# Fitting a minibinder to a hydrophobic face of CheW

An exposed hydrophobic patch poses a problem of fit: a binder has to cover it closely while accommodating the charges and backbone groups around it. Here the patch lay on the chemotaxis protein CheW from Bacillota, where valine-rich strands ran beside a loop bearing proline, arginine and lysine. The binder was a helical protein of 91 residues.

Target sequence: MNDKNQGNIADEIQLVAFKLGNEEYAVDILAVQEIIRWTHITRVPKAPPFVKGVINLRGTVIPVIDSHKRFNLPQVETTDTARIIVFRLEDVTVGLTVDLVTEVIRLSFEQIEKPQSVGGINDQFVKGIGKIADRLLIILDLDRVLDFSIEQQ

Starting binder sequence: GDYDDEDFSPEQRELFDKFMDKAEELLEKGLSEDEIFDELRKEMEKDGLSAEDFEKLRKRFRPYGKKYGLKFELNLIILMAVLKIVAKRNQ

Here is the predicted structure of the unmutated complex.
């Protein structure tokens, strides 16, 4: 009984899902350029604390955001499951550290609820809450996550 | 606490401090962006960064300045300038 969704394909969204600690997050796949294995991140002196540094991505230097600091989450040790999700947003490319990339998920708007208090993340960074089976995905507002003028706390 | 001082040599750290202090001074003066970049370029030229290389860095990071603010753009330019200056000195 979902035939109405075929005539309105723009009502679905594809997300890249990932974990920070024990909670699952997601971002719009259209913003994702690539997902890379962990590599050395060179510190940028005096940058905001949530900027972990820069990486050299095939000759292009891009900044990388420390997700745990950005979202004021408990710090964890980097493991071999850690990845950097590389986003292309208009004229900039920016990376975000994640603890584990899980999968690509397709959701309809019916599966997405308005932001509510969820875990420790500030809801200004949350676009919505996706529900699929037993999973709850915190869908991030990338424009706000990557807006360095926004201070947490 | 960031304990990873091994990312940067003592020479790199000295140049970082000098250029970061200069950029903060210029930002406090209320100068235009062009004036700030021009003064920073002159300072970096004293340490061996060519005007051409400075302009390449400015062009590369201008989109980040427009999106994330002039201070962040300056931080990126200074980082890459210092790495380039020291790398050239060690050849």
């Amino acid at each position: 009984m979902n035939d109405k969704n075929q005539g309105n394909i723009a009502d679905e969204i594809q997300l890249v899902a990932f974990k920070l600690g024990n909670e699952e997050y997601a971002v719009d796949i259209l913003a994702v350029q690539e997902i890379i294995r962990w590599t050395h991140i060179t510190r940028v002196p005096k940058a905001p604390p949530f900027v972990k540094g820069v990486i050299n991505l095939r000759g292009t230097v891009i900044p990388v955001i420390d997700s745990h600091k950005r979202f004021n989450l408990p710090q964890v040790e980097t493991t071999d499951t850690a990845r950097i999700i590389v986003f292309r947003l208009e004229d900039v490319t920016v990376g975000l550290t994640v603890d584990l990339v899980t999968e690509v998920i397709r959701l309809s708007f019916e599966q997405i609820e308005k932001p509510q208090s969820v875990g420790g993340i500030n809801d200004q960074f949350v676009k919505g809450i996706g529900k699929i089976a037993d999973r709850l995905l915190i869908i991030l507002d990338l424009d706000r996550v990557l807006d360095f003028s926004i201070e947490q706390q | 606490g960031d304990y990873d001082d091994e990312d940067f040599s003592p020479e790199q750290r000295e140049l970082f401090d000098k250029f970061m202090d200069k950029a903060e001074e210029l930002l406090e003066k209320g100068l235009s962006e062009d004036e700030i970049f021009d003064e920073l370029r002159k300072e970096m030229e004293k340490d061996g960064l060519s005007a051409e290389d400075f302009e390449k860095l400015r062009k590369r990071f201008r989109p980040y300045g427009k999106k994330y603010g002039l201070k962040f753009e300056l931080n990126l330019i200074i980082l890459m300038a210092v790495l380039k200056i020291v790398a050239k000195r060690n050849q």

Every structure and outcome below came from computational prediction, and none was measured at the bench.

## The target's proline and the hydrophobic edge

The first variant was Phe16Leu, in binder helix 1, where the phenylalanine had rested against the target's Pro45. It was predicted to bind far better and became the working design. Leucine kept that contact, while binder Asp7 traded a hydrogen bond to target His40 for a salt bridge with Arg43. A smaller hydrophobe may have seated the helix more comfortably, though the contacts did not explain so large a gain.

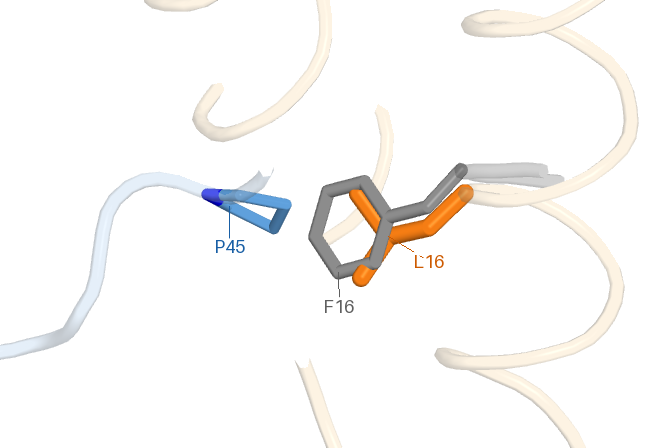
Phe16Leu beside target Pro45, with the old side chain gray, the new one orange and the target's residues blue. In every panel, a dashed line is a polar contact in that particular model; only those that persist from model to model count as bonds in the text.

Next came Tyr68Phe in helix 3. The tyrosine had lain against target Val94 and Phe148 and hydrogen-bonded to the backbone of Leu146. Predicted binding improved, and the mutation was kept. Phe68 gave up the hydrogen bond but packed against Val92, Val94, Leu146 and Phe148, suggesting that nonpolar coverage was worth more here than a hydroxyl.

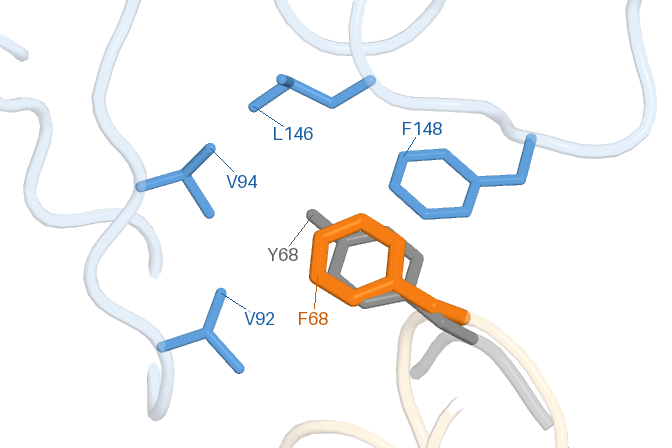
Tyr68Phe among target Val92, Val94, Leu146 and Phe148.

Leu16Lys and Phe68Gln together replaced the binder's leucine on Pro45 and its ring in that hydrophobic cluster. The pair was predicted to bind far worse. No reliable bound arrangement emerged, so there were no new contacts to read. Making both nonpolar positions polar had probably removed too much packing.

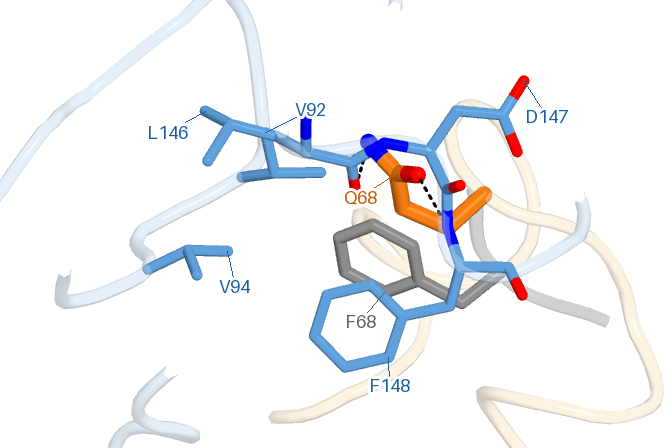
Phe68Gln, from the double mutant, with target Val92, Val94, Leu146, Asp147 and Phe148.

Phe68Gln was then made alone, removing the same ring from the cluster. This variant was predicted to bind worse. Glutamine touched Phe148 and restored a hydrogen bond to the Leu146 backbone, but no longer packed on the valines, again arguing for coverage over polarity. The milder loss implied that Lys16 had added harm of its own in the pair.

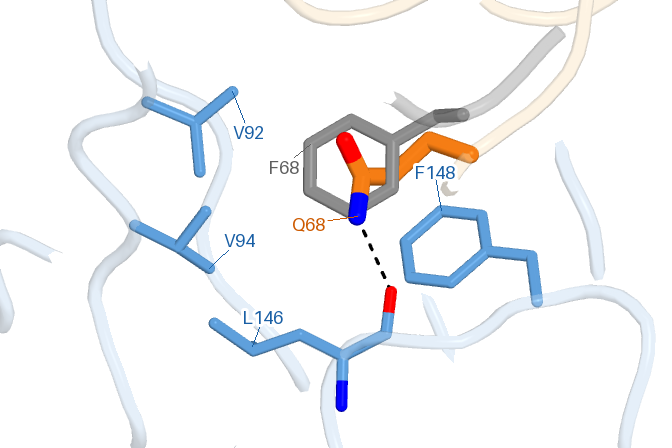
Phe68Gln alone, facing target Val92, Val94, Leu146 and Phe148.

## Between the target's loop and strands

Leu16Val shortened the binder's side chain on Pro45, while Leu76Tyr replaced a helix 4 leucine that had touched target Val44. The prediction was for much worse binding. Val16 still met Pro45, but Tyr76 shifted to Val54 and Pro63. Binder Phe72 lost target Ala47, and binder Asn75 lost its hold on Lys46. The ring may have pushed helix 4 off the loop, although the two mutations could not be separated.

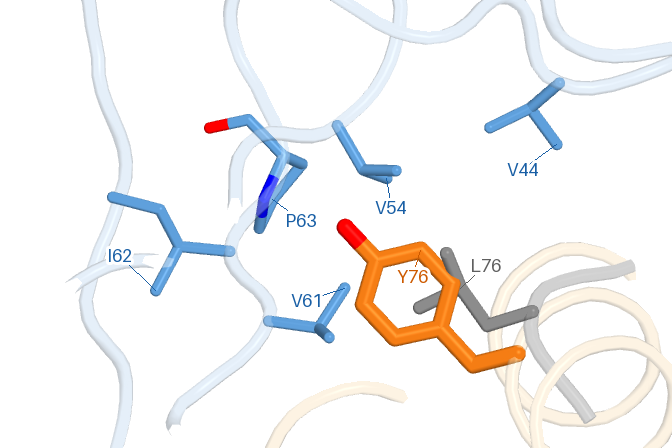
Leu76Tyr with target Val44, Val54, Val61, Ile62 and Pro63.

Leu76His changed only the leucine against Val44. It too was predicted to bind far worse. Histidine still reached Val44, yet Phe72 and Asn75 lost the same contacts as before. A rigid, polar ring seemed a poor substitute for leucine among these valines.

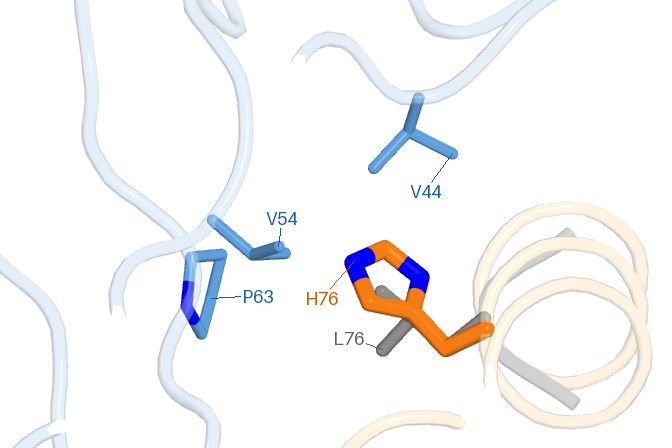
Leu76His near target Val44, Val54 and Pro63.

## Along the Arg43–Ala47 loop

In helix 1, Met20Glu replaced a methionine lying across target Pro45 and Lys46. Predicted binding was essentially unchanged, and the working design kept methionine. Glutamate packed on Lys46 without forming a salt bridge and let go of Pro45, while binder Asp7 regained an Arg43 pairing that had lapsed with Tyr68Phe. These small changes may have balanced out.

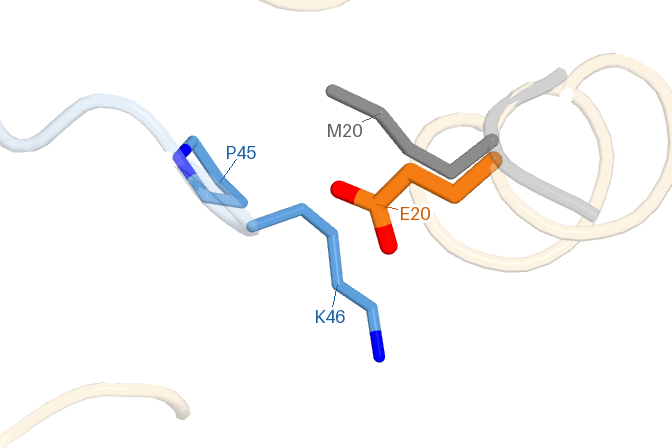
Met20Glu beside target Pro45 and Lys46.

Phe8Leu and Asn75Asp came together. Phe8, in the binder's N-terminal loop, had covered target Thr42, Arg43 and Pro45; Asn75 had packed on Lys46 and hydrogen-bonded to its backbone. This variant was predicted to bind far worse. Leu8 made no lasting contact, and Asp75 only grazed Val44, Lys46 and Ala47. Leucine may have lacked the reach, and aspartate cannot donate a hydrogen bond to a backbone carbonyl, but neither could be blamed alone.

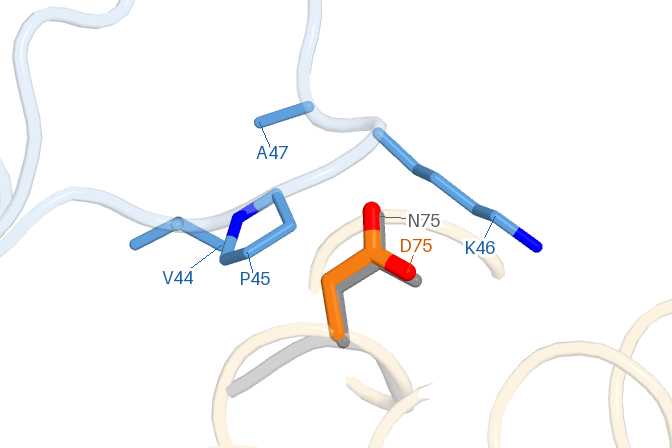
Asn75Asp along target Val44, Pro45, Lys46 and Ala47.

Asn75Ile put a branched hydrocarbon in place of the amide bonded to the Lys46 backbone. Binding was predicted to be worse. Isoleucine packed on Lys46 without the hydrogen bond, while binder Phe8 lost Pro45 and Met20 lost both Pro45 and Lys46. Its shape or lack of polarity probably sat badly against the loop's backbone.

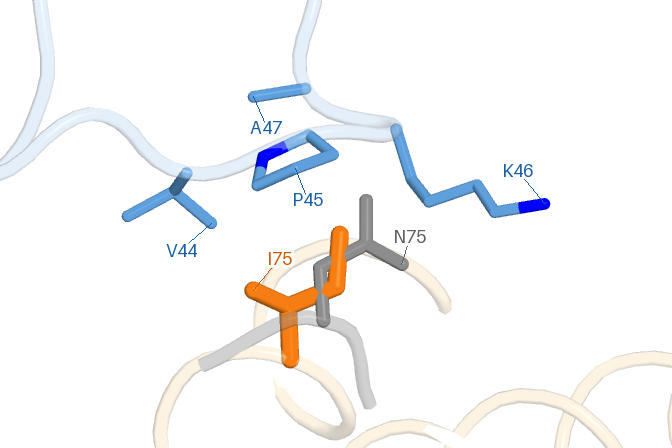
Asn75Ile against the target loop from Val44 to Ala47.

## Beneath helix 4

Leu76Trp returned to the binder's leucine on Val44. Predicted binding fell sharply. Tryptophan spread across target Val54, Val61, Ile62 and Pro63 but left Val44, while Phe72 lost Ala47 and Asn75 stopped packing on Lys46. Every ring tried at 76 had disturbed these neighbors, suggesting that a compact aliphatic group was needed to let the helix settle.

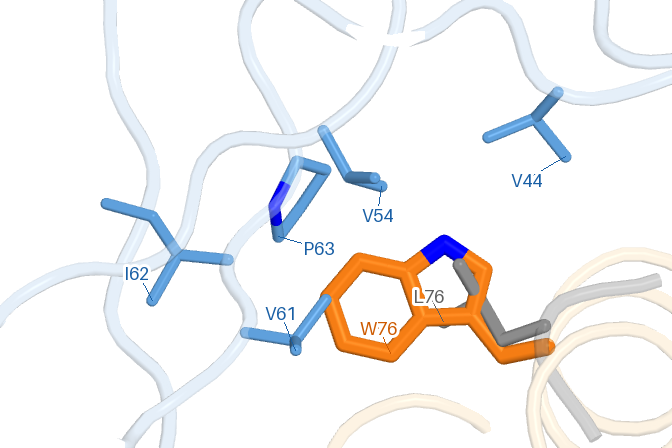
Leu76Trp among target Val44, Val54, Val61, Ile62 and Pro63.

Phe72Tyr added a hydroxyl to the binder ring nestled among target Ala47, Val51, Pro63 and Phe148. The variant was predicted to bind far worse. Tyrosine retained only Val51 and Phe148, and Asn75 again came away from Lys46. The pocket apparently offered neither room nor a partner for the hydroxyl.

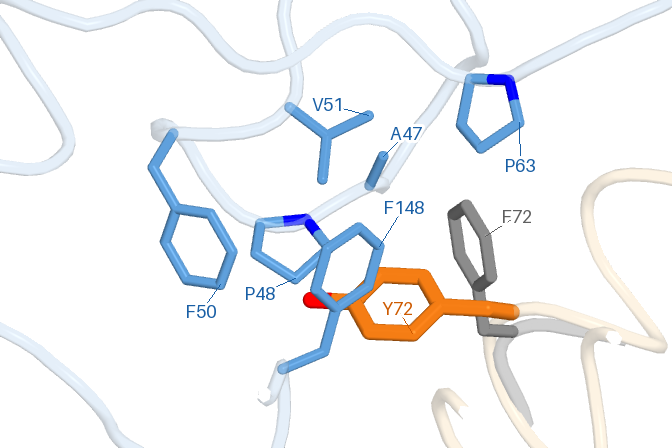
Phe72Tyr with target Ala47, Pro48, Phe50, Val51, Pro63 and Phe148.

## The binder's N-terminus and the pocket beside the loop

Tyr3Lys replaced a binder tyrosine resting on Pro45, and Asn75His accompanied it at the Lys46 backbone contact. The pair was predicted to bind about as well as the working design and was not kept. Lys3 found no steady partner, and His75 packed on Lys46 without the hydrogen bond. Unless the effects cancelled, neither the tyrosine nor that bond was essential. Histidine's polarity or flat shape might explain why it appeared more acceptable than isoleucine.

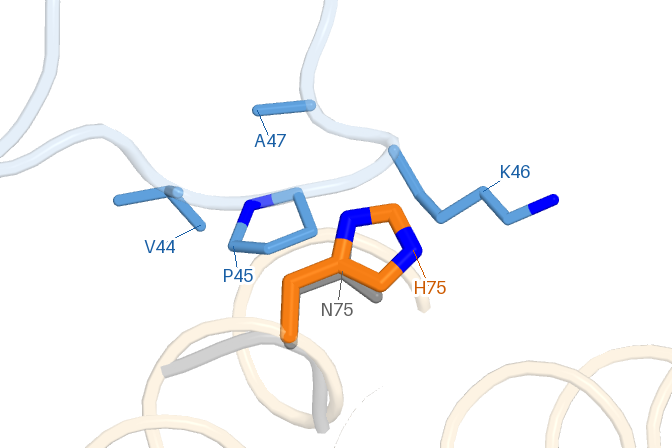
Asn75His beside target Val44, Pro45, Lys46 and Ala47.

Asp2Glu lengthened a binder side chain that had only brushed Arg43, while Met20His replaced the methionine across Pro45 and Lys46. This combination was predicted to bind better and became the working design. Glu2 packed against Lys46 and formed a salt bridge with it, His20 preserved methionine's contacts, and Asp7 paired with Arg43. Better charge pairing or the ring's fit could have helped, but neither mutation was tested alone.

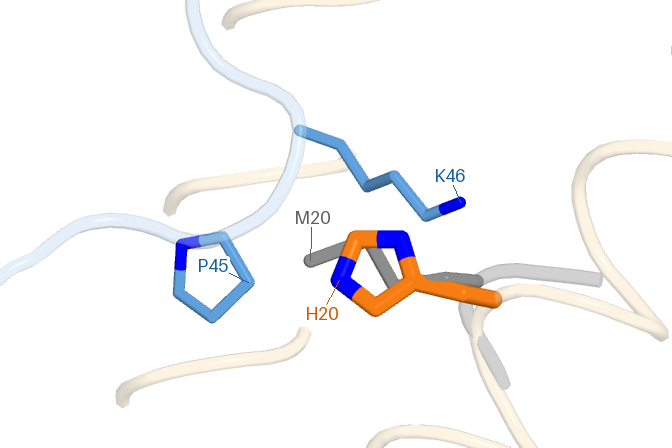
Met20His against target Pro45 and Lys46.

Phe72Ser removed the binder's ring from the pocket lined by Ala47, Val51, Pro63 and Phe148. Much worse binding was predicted. Serine scarcely reached Phe148, presumably leaving the pocket empty. Taken with the tyrosine result, this pointed to a site closely matched to phenylalanine.

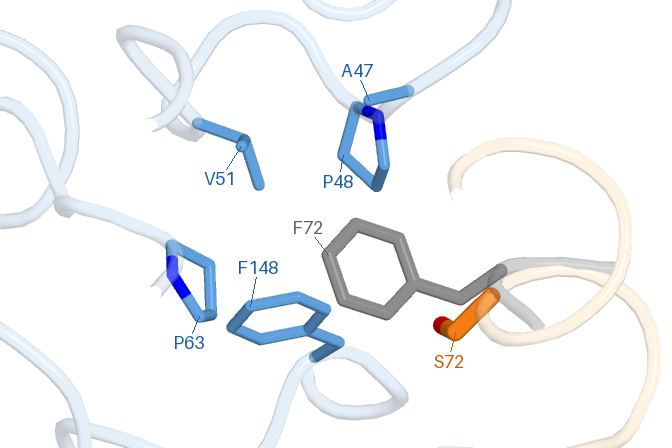
Phe72Ser with target Ala47, Pro48, Val51, Pro63 and Phe148.

Tyr3Gln and Asp4Ser altered the binder's N-terminal loop, where the tyrosine had touched Pro45 and Lys46 and the aspartate had skimmed Arg43. Predicted binding hardly moved, so the working design stood. Gln3 held no stable contact, and Ser4 remained at the fringe of Arg43. The salt bridges from binder Glu2 and Asp7 both disappeared, which cautioned against crediting them with the earlier gain.

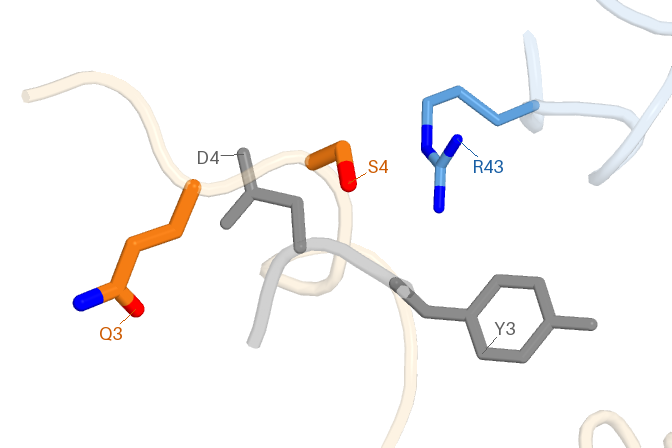
Tyr3Gln and Asp4Ser near target Arg43, with the old binder laid onto the new pose.

## What this CheW surface asks of a binder

The best design carried Asp2Glu, Phe16Leu, Met20His and Tyr68Phe. It was predicted to bind far better than the starting binder, with a confidently modelled interface.

Final binder sequence: GEYDDEDFSPEQRELLDKFHDKAEELLEKGLSEDEIFDELRKEMEKDGLSAEDFEKLRKRFRPYGKKFGLKFELNLIILMAVLKIVAKRNQ

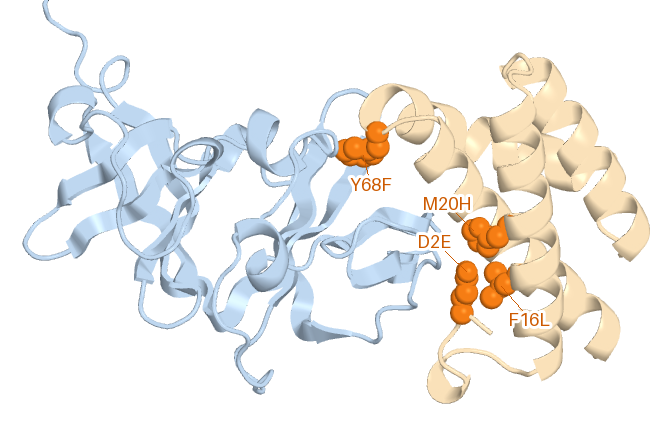
The final complex, with the target pale blue, the binder pale orange and side chains that differ from the start shown as orange spheres.

The predictions favored well-fitted hydrophobes at four binder positions: leucine at 16 on target Pro45; phenylalanine at 68 against Val92, Val94, Leu146 and Phe148; phenylalanine at 72 among Ala47, Val51, Pro63 and Phe148; and leucine at 76 on Val44. Binder Phe61, Tyr64, Leu79 and Met80 extended the covered surface, though their importance went untested.

Along the target's charged loop, the predictions allowed more freedom. They favored a neutral polar residue at binder position 75 and the pairing of Glu2 with His20, while positions 3 and 4 appeared tolerant. Phe8 looked worth keeping, although it was never changed alone.

The changes to avoid, on these predictions, were lysine at 16, polar groups at 68 or 72, rings at 76 and isoleucine at 75. Neither an extra hydrogen bond nor a larger side chain made up for poorer hydrophobic fit.